Client: PRTRC system protein C, from Lentisphaerota, presents a site where greasy and aromatic side chains lie beside charged loops. How can an antibody cover the nonpolar surface while satisfying the polar groups next to it?

The target, possibly one domain of the protein: MSSENTNTPAKRTFRFNGMVLDDPDPNMTPEKVLEFYTPLHAELNNSVIKGPSIGADGTKTYKIEVKIGDNN

The starting Fv: VH: QVQLVQSGAEVKKPGASVKVSCKAFGYTSTNYFIHWVRQAPGQGLEWVGWIIPAFDFARYAQKFQGRVTMTRDTSISTAYMELSRLRSDDTAVYYCARKPILGNPRPMSWGQGTMVTVSS VL: DIQMTQSPSSVSASVGDRVTIACQASQYILDLLNWYQQRPGKAPQLLIYAADNLESGVPSRFSGSGSGTDFTLTINSLQPEDFATYYCQQLIDAPYTFGGGTKLEIK

Co-folded model of the target and the binder:
């Protein structure tokens, strides 16, 4: 049995440039969360989701990163 | 600097509805949450829900589901919270607060509060 | 729903004292916890965000610590303007619940 079975239920967070991006709906996939926010923040149009990173408490952190054009 | 100004105090009877407004002044965009929080006299703070005015998209605490509706009119930079089928335990100060969507923890700009009194 | 248990519910202290206020979440919330100060008749004001980050304009005598489920607000060298009610709030999952509050009184 994996070590995750003894802890509180996992939560998830989304980060962009080190800042927290609120989770609008726990039933959305991470990709849908990114799509949800894109109309409000144009810099997300060229972004990808990385992760999750799993914390010691089982919490998932998804990092949203802007794709940077090579050598610009 | 954003300032939030709420509508005035209301006295209602049980079973009625109340609609509280929250108007933003100053430079604003639609890229924020408006949270609604209430505080019964002498009690703590209770989260009611939020709306994203840009999308007319709202989420409510389960306790209020079915009785609360959050709306907006972006042409006048105003958010609304309507609570129906009022009970005496809905007596509280209702606050709106603005929070940026991209999680910069800048202080939420709080409205001054709206007292809603529900009495027979 | 995530329950936030705040203690003590009230505390009496003198100017110059150090006061510690605790907040415990019923589930892990990472560092996604804010502290607010509320003076009578006023809206709450943010003091600390993300457990230990001091909001701009807040005096350095305020500090926050903790992660996971256990969090602390510390006020060093109390000043007269610090007598107010303090609330914690978790921000990991809706409903974004508050602690029950801690009323800080003179003496």
């Amino acid at each position: 049995m994996s070590s995750e079975n003894t802890n509180t239920p996992a939560k998830r967070t989304f980060r962009f440039n080190g800042m927290v991006l609120d989770d609008p709906d726990p039933n959305m996939t991470p990709e849908k969360v990114l799509e949800f926010y894109t109309p409000l923040h144009a810099e997300l149009n060229n972004s990808v989701i990385k992760g999750p990173s799993i914390g010691a408490d089982g919490t998932k952190t998804y990092k949203i990163e802007v794709k940077i054009g090579d050598n610009n | 600097q954003v300032q939030l100004v709420q509508s005035g105090a209301e006295v209602k009877k049980p079973g009625a509805s109340v609609k509280v407004s929250c108007k933003a002044f100053g430079y604003t965009s639609t890229n924020y949450f408006i949270h609604w929080v209430r505080q019964a006299p002498g009690q703590g703070l209770e989260w009611v829900g939020w709306i994203i005015p840009a999308f007319d998209f709202a989420r409510y605490a389960q306790k209020f589901q079915g009785r609360v509706t959050m709306t907006r009119d972006t042409s006048i930079s105003t958010a609304y919270m309507e609570l129906s089928r009022l009970r005496s335990d809905d007596t509280a100060v209702y606050y709106c607060a603005r929070k940026p969507i991209l999680g910069n923890p800048r202080p939420m700009s709080w409205g001054q509060g709206t007292m809603v009194t529900v009495s027979s | 729903d995530i329950q936030m248990t705040q203690s003590p519910s009230s505390v009496s202290a003198s100017v110059g004292d150090r006061v510690t206020i605790a907040c415990q979440a019923s589930q892990y919330i990472l560092d996604l916890l804010n502290w607010y100060q509320q003076r009578p008749g006023k809206a709450p004001q943010l003091l600390i965000y993300a457990a230990d980050n001091l909001e701009s304009g807040v005096p350095s005598r305020f500090s926050g610590s903790g992660s996971g489920t256990d969090f602390t607000l510390t006020i060093n060298s109390l000043q007269p303007e610090d007598f107010a009610t303090y609330y914690c709030q978790q921000l990991i999952d809706a409903p974004y619940t508050f602690g029950g509050g801690t009323k800080l009184e003179i003496k």

Consultant: We can compare mutations one round at a time against the parent, meaning the best design so far. Every structure here is modelled, and every verdict on binding is a prediction drawn from that model rather than a measurement. Numbering runs sequentially along each chain. Antibody residues carry VH or VL, and the others belong to the target.

Client: VH Asn104, in CDR-H3, rests against the target's Met19. What does VH N104Y do?

Consultant: Predicted binding stays about the same. The tyrosine only grazes Met19. Elsewhere, Asp22 trades its salt bridge with VH Lys99 for hydrogen bonds with VH Trp50 and VL Tyr96, so gains and losses may cancel.

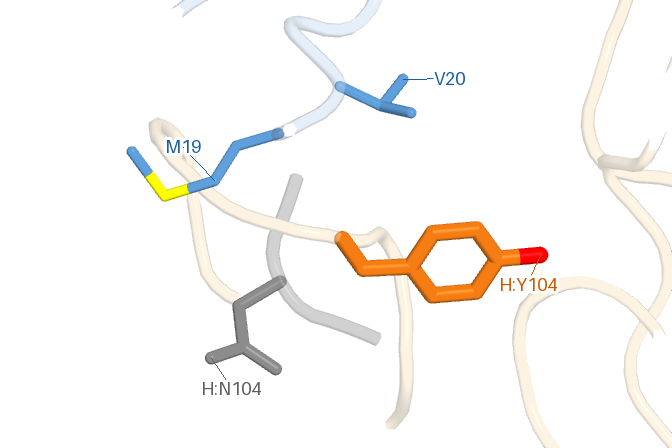
VH N104Y beside Met19 and Val20, with the old side chain gray, the new one orange and target residues blue. Only one of the repeated predictions is pictured each time, with dashes for its possible hydrogen bonds; the text goes by what most predictions agree on, which may be fewer bonds.

Client: In CDR-L1, VL Leu30 lies on two strand residues, Thr13 and Thr59. How about VL L30I?

Consultant: It is predicted to be harmless, without any gain. Isoleucine keeps Thr59 and lets go of Thr13, which suggests that this second contact matters little.

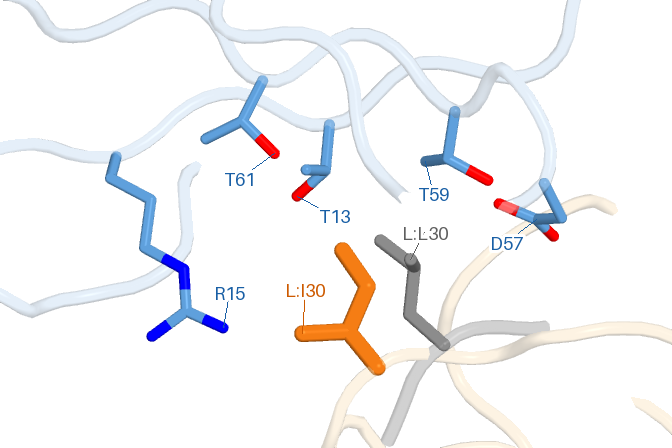
VL L30I among target Thr13, Arg15, Asp57, Thr59 and Thr61.

Client: And VL L30E, putting a charge by those threonines?

Consultant: Again the prediction is level, and the parent stays. Glutamate forms a salt bridge with Arg15 and a hydrogen bond with Thr61. These may only repay the lost leucine contacts and the cost of stripping water from a carboxylate.

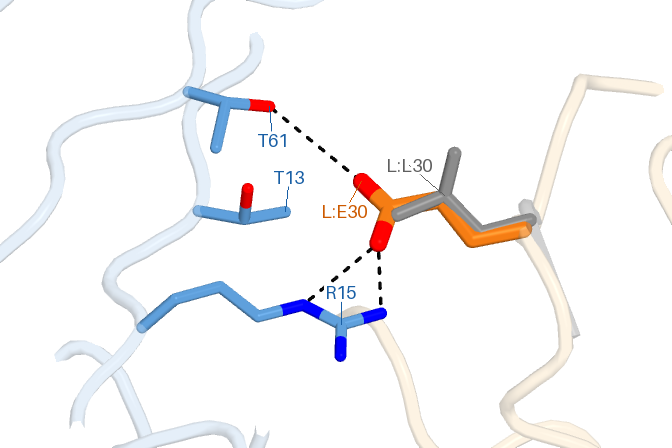
VL L30E with target Thr13, Arg15 and Thr61, the parent overlaid on the variant's pose.

Client: VH Leu102, in CDR-H3, touches Phe16, Met19, Leu21 and His41. What happens with VH L102S?

Consultant: That variant is predicted to bind worse. Its placement on the target is too uncertain to describe contacts, but a small polar serine would plausibly leave this largely hydrophobic patch unfilled.

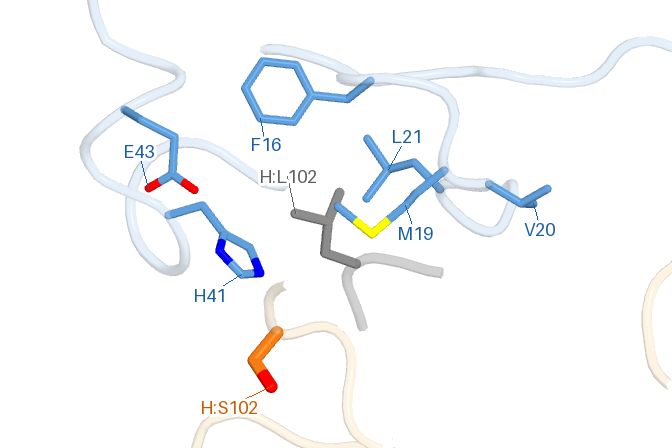
VH L102S laid onto the parent's pose, with target Phe16, Met19, Val20, Leu21, His41 and Glu43.

Client: VL Asp93, in CDR-L3, has a salt bridge with Lys11. How does VL D93Y fare?

Consultant: No real change in binding is predicted. The bridge disappears and the tyrosine merely brushes Pro9, so that ion pair seems dispensable.

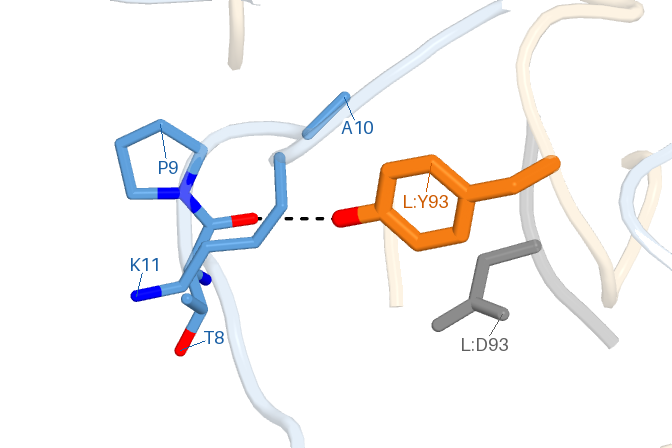
VL D93Y near target Thr8, Pro9, Ala10 and Lys11.

Client: Back at the leucine among Phe16, Met19, Leu21 and His41, what about VH L102F?

Consultant: This is predicted to improve binding, and the variant becomes the parent. The ring keeps Leu21 and His41 and reaches the helical residues Tyr37, Leu40 and Leu44. It gives up Phe16 and Met19 in this model, and VH Ile101 loses Leu40. A larger nonpolar side chain probably fills the patch more completely, which also fits the serine result.

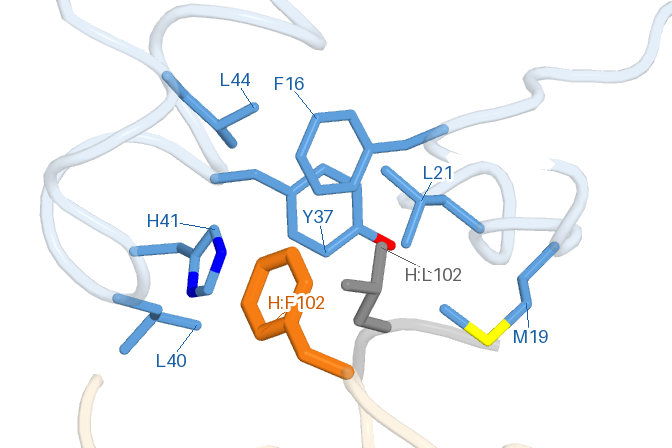
VH L102F amid target Phe16, Met19, Leu21, Tyr37, Leu40, His41 and Leu44.

Client: VH Phe55, in CDR-H2, sits against Phe36, Pro39 and Leu40. What does the added hydroxyl of VH F55Y do?

Consultant: It is predicted to be neutral. Tyrosine retains those neighbours and hydrogen-bonds to the backbone of Phe36, a bond perhaps worth no more than those to water that it replaces.

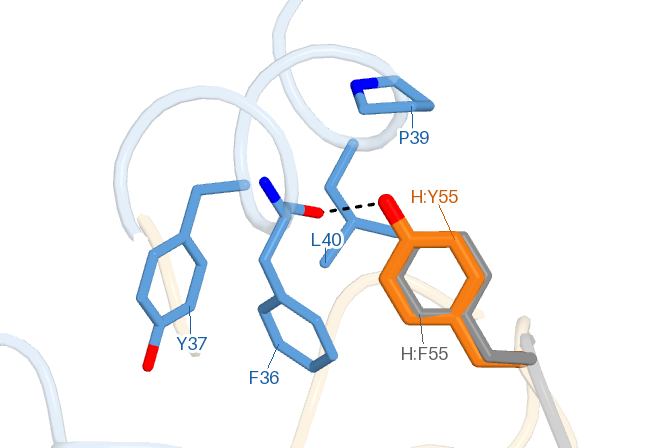
VH F55Y with target Phe36, Tyr37, Pro39 and Leu40.

Client: VH F33Y is the same substitution in CDR-H1, where the phenylalanine leans on the loop residue Asp22. What comes of it?

Consultant: The variant is predicted to bind far better, so this mutation joins VH L102F in the parent. Tyrosine stays against Asp22 and hydrogen-bonds both to its backbone and to Tyr37, while VH Trp50 also settles against Asp22. The likely advantage is a hydroxyl placed to link a target loop and a helix.

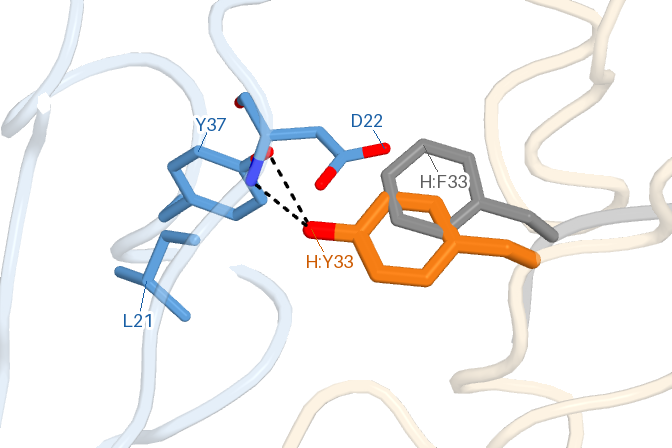
VH F33Y with target Leu21, Asp22 and Tyr37.

Client: VL Tyr28, in CDR-L1, contacts Asp57, and its backbone hydrogen-bonds to Lys11. What about VL Y28K?

Consultant: It is predicted to impair binding. Both interactions persist, so the contacts don't explain the loss. Lysine forms no salt bridge with Asp57 despite lying against it.

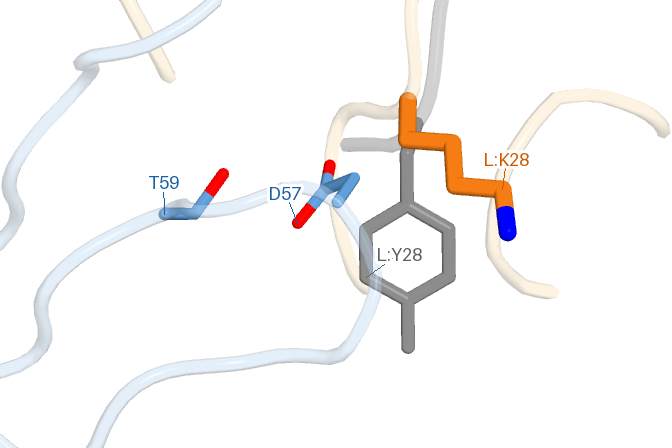
VL Y28K beside target Asp57 and Thr59.

Client: VH Tyr33 now bonds to Tyr37 and the Asp22 backbone. How does VH Y33R compare?

Consultant: Predicted binding is far worse. Arginine makes a salt bridge with Asp22, but the tyrosine's hydrogen bonds vanish. VH Asn31 also loses its bond to Leu40, and VH Trp50 loses its bond to Asp22 and its contact with Pro24. Charge pairing apparently cannot replace a rigid ring that positions a hydroxyl and supports its neighbours.

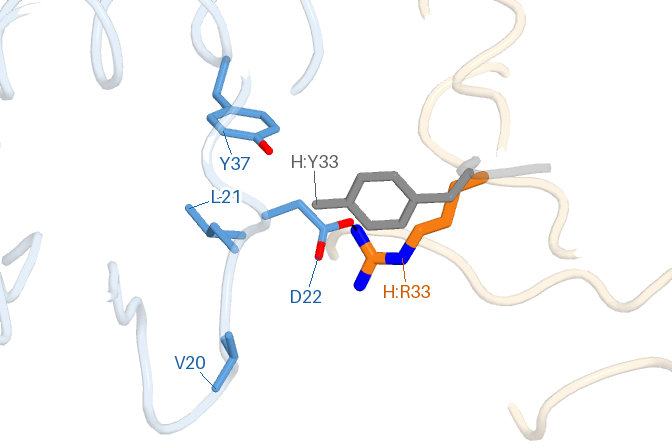
VH Y33R with target Val20, Leu21, Asp22 and Tyr37.

Client: What if VH F55W enlarges the ring that meets Phe36, Pro39 and Leu40?

Consultant: That is predicted to be very harmful. Tryptophan touches the same residues and even hydrogen-bonds to the Phe36 backbone, so the contacts alone offer no explanation. Its bulk may be hard to accommodate.

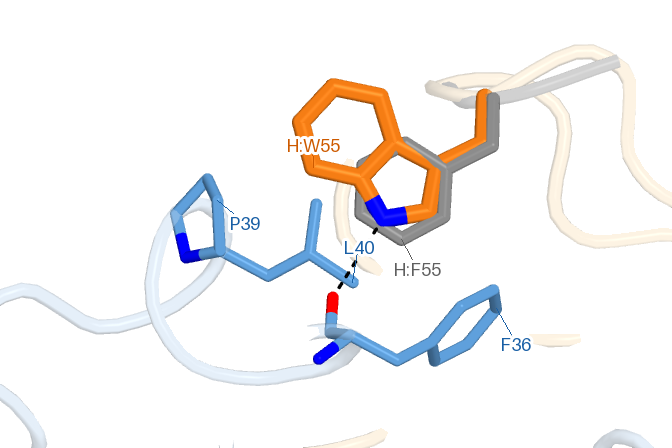
VH F55W against target Phe36, Pro39 and Leu40.

Client: And VH F55I, swapping that same phenylalanine for a branched aliphatic residue?

Consultant: This one is predicted to bind better and is carried forward. Isoleucine keeps Phe36 and Leu40 and releases Pro39, while VH Ile52 now reaches Leu40. A compact side chain may let CDR-H2 sit closer to the helix, consistent with tyrosine changing little and tryptophan faring badly.

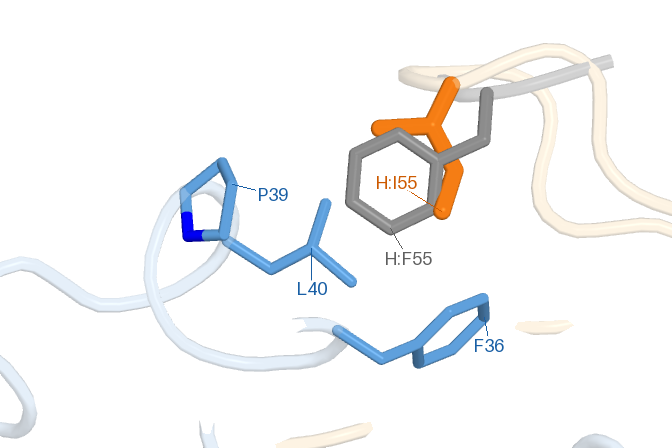
VH F55I against target Phe36, Pro39 and Leu40.

Client: VH Trp50, also in CDR-H2, hydrogen-bonds to Asp22 and covers both it and Pro24. What follows from VH W50H?

Consultant: The mutation is predicted to be harmful. Histidine still touches Asp22 but loses the hydrogen bond and Pro24, and VH Tyr33 loses its bond to the Asp22 backbone. VH Arg59 and VL Tyr96 gain polar contacts with Asp22, seemingly too little to replace the broad indole.

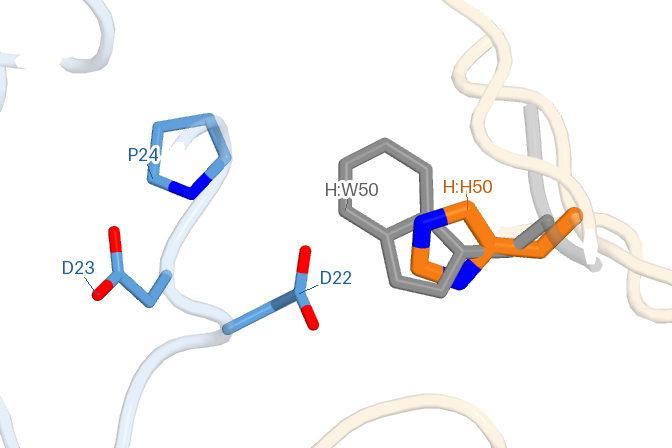
VH W50H with target Asp22, Asp23 and Pro24.

Client: VL Asp31, in CDR-L1, pairs with Arg15. What is the effect of VL D31S?

Consultant: The variant is predicted to bind about as well as the parent, which is retained. Serine has no lasting target contact, so this salt bridge probably contributes little too.

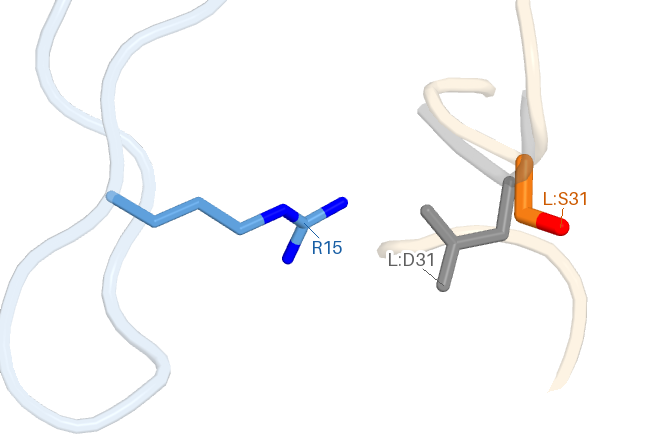
VL D31S near target Arg15.

Client: In this parent, VL Leu30 touches just Thr59. How about VL L30F?

Consultant: Worse binding is predicted. The ring keeps Thr59 and adds Gly55, which leaves the cause unclear. Since isoleucine and glutamate are tolerated in an earlier parent, a bulky, rigid ring may simply fit poorly.

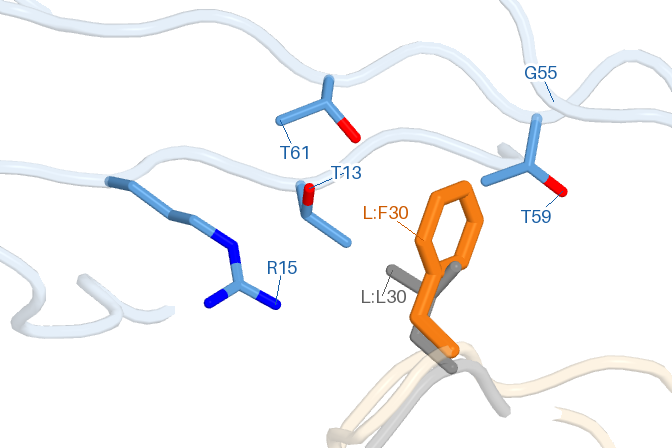
VL L30F among target Thr13, Arg15, Gly55, Thr59 and Thr61.

Client: VH Asn31, in CDR-H1, nestles against Leu40 and hydrogen-bonds to its backbone. What does VH N31D change?

Consultant: Very little in predicted binding, so asparagine stays. Aspartate loses the bond and hardly reaches Leu40, implying that this contact is secondary.

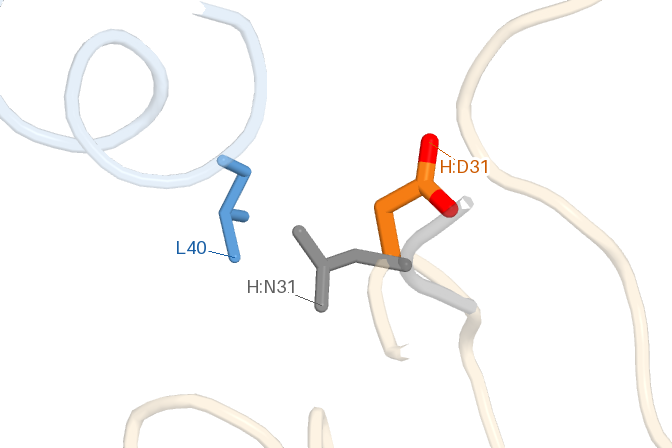
VH N31D beside target Leu40.

Client: VH Phe57, in CDR-H2, spans Pro24 and Phe36. And VH F57P?

Consultant: It is predicted to impair binding greatly. Proline keeps Phe36 but loses Pro24. Removing the ring probably breaks a hydrophobic link between the target's loop and helix, and proline may also distort the CDR backbone.

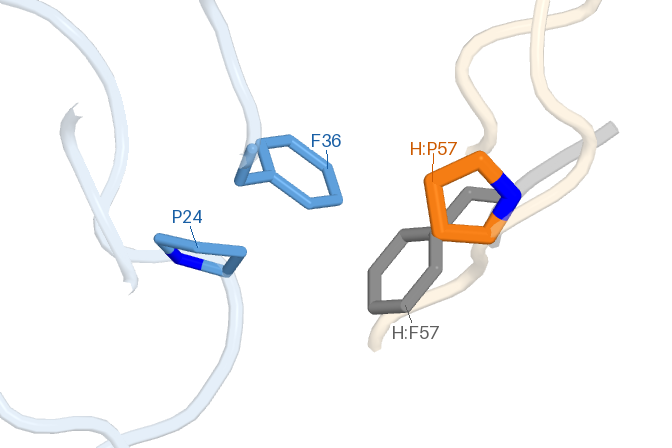
VH F57P with target Pro24 and Phe36.

Client: Which design comes out best overall?

Consultant: The one carrying VH F33Y + F55I + L102F. It is predicted to bind far better than the start, and its interface is modelled with confidence.

Its sequence: VH: QVQLVQSGAEVKKPGASVKVSCKAFGYTSTNYYIHWVRQAPGQGLEWVGWIIPAIDFARYAQKFQGRVTMTRDTSISTAYMELSRLRSDDTAVYYCARKPIFGNPRPMSWGQGTMVTVSS VL: DIQMTQSPSSVSASVGDRVTIACQASQYILDLLNWYQQRPGKAPQLLIYAADNLESGVPSRFSGSGSGTDFTLTINSLQPEDFATYYCQQLIDAPYTFGGGTKLEIK

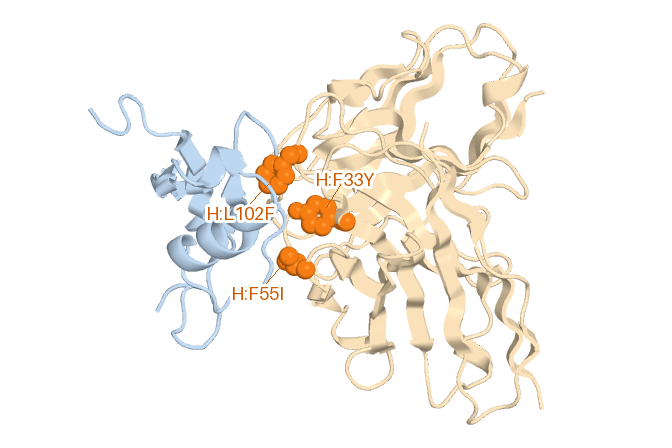
The whole final complex, target pale blue and antibody pale orange, with the side chains of VH F33Y + F55I + L102F as orange spheres.

Client: So what does this target want from a binder?

Consultant: The predictions favor an interface carried mainly by VH. They favor phenylalanine at VH 102, filling the patch of Phe16, Leu21, Tyr37, Leu40, His41 and Leu44 in the final model, and tyrosine at VH 33, bonding to Tyr37 and the Asp22 backbone. VH 55 does best with a compact hydrophobe against Phe36 and Leu40. The rings of VH Trp50 and VH Phe57 are worth keeping around Pro24, as is VL Tyr28 by Asp57.

They argue against serine at VH 102, arginine at VH 33, histidine at VH 50, tryptophan at VH 55, proline at VH 57, lysine at VL 28 and phenylalanine at VL 30. Adding or removing single VL salt bridges makes little predicted difference. What the models reward here is nonpolar side chains of fitting size, together with a well-placed hydroxyl.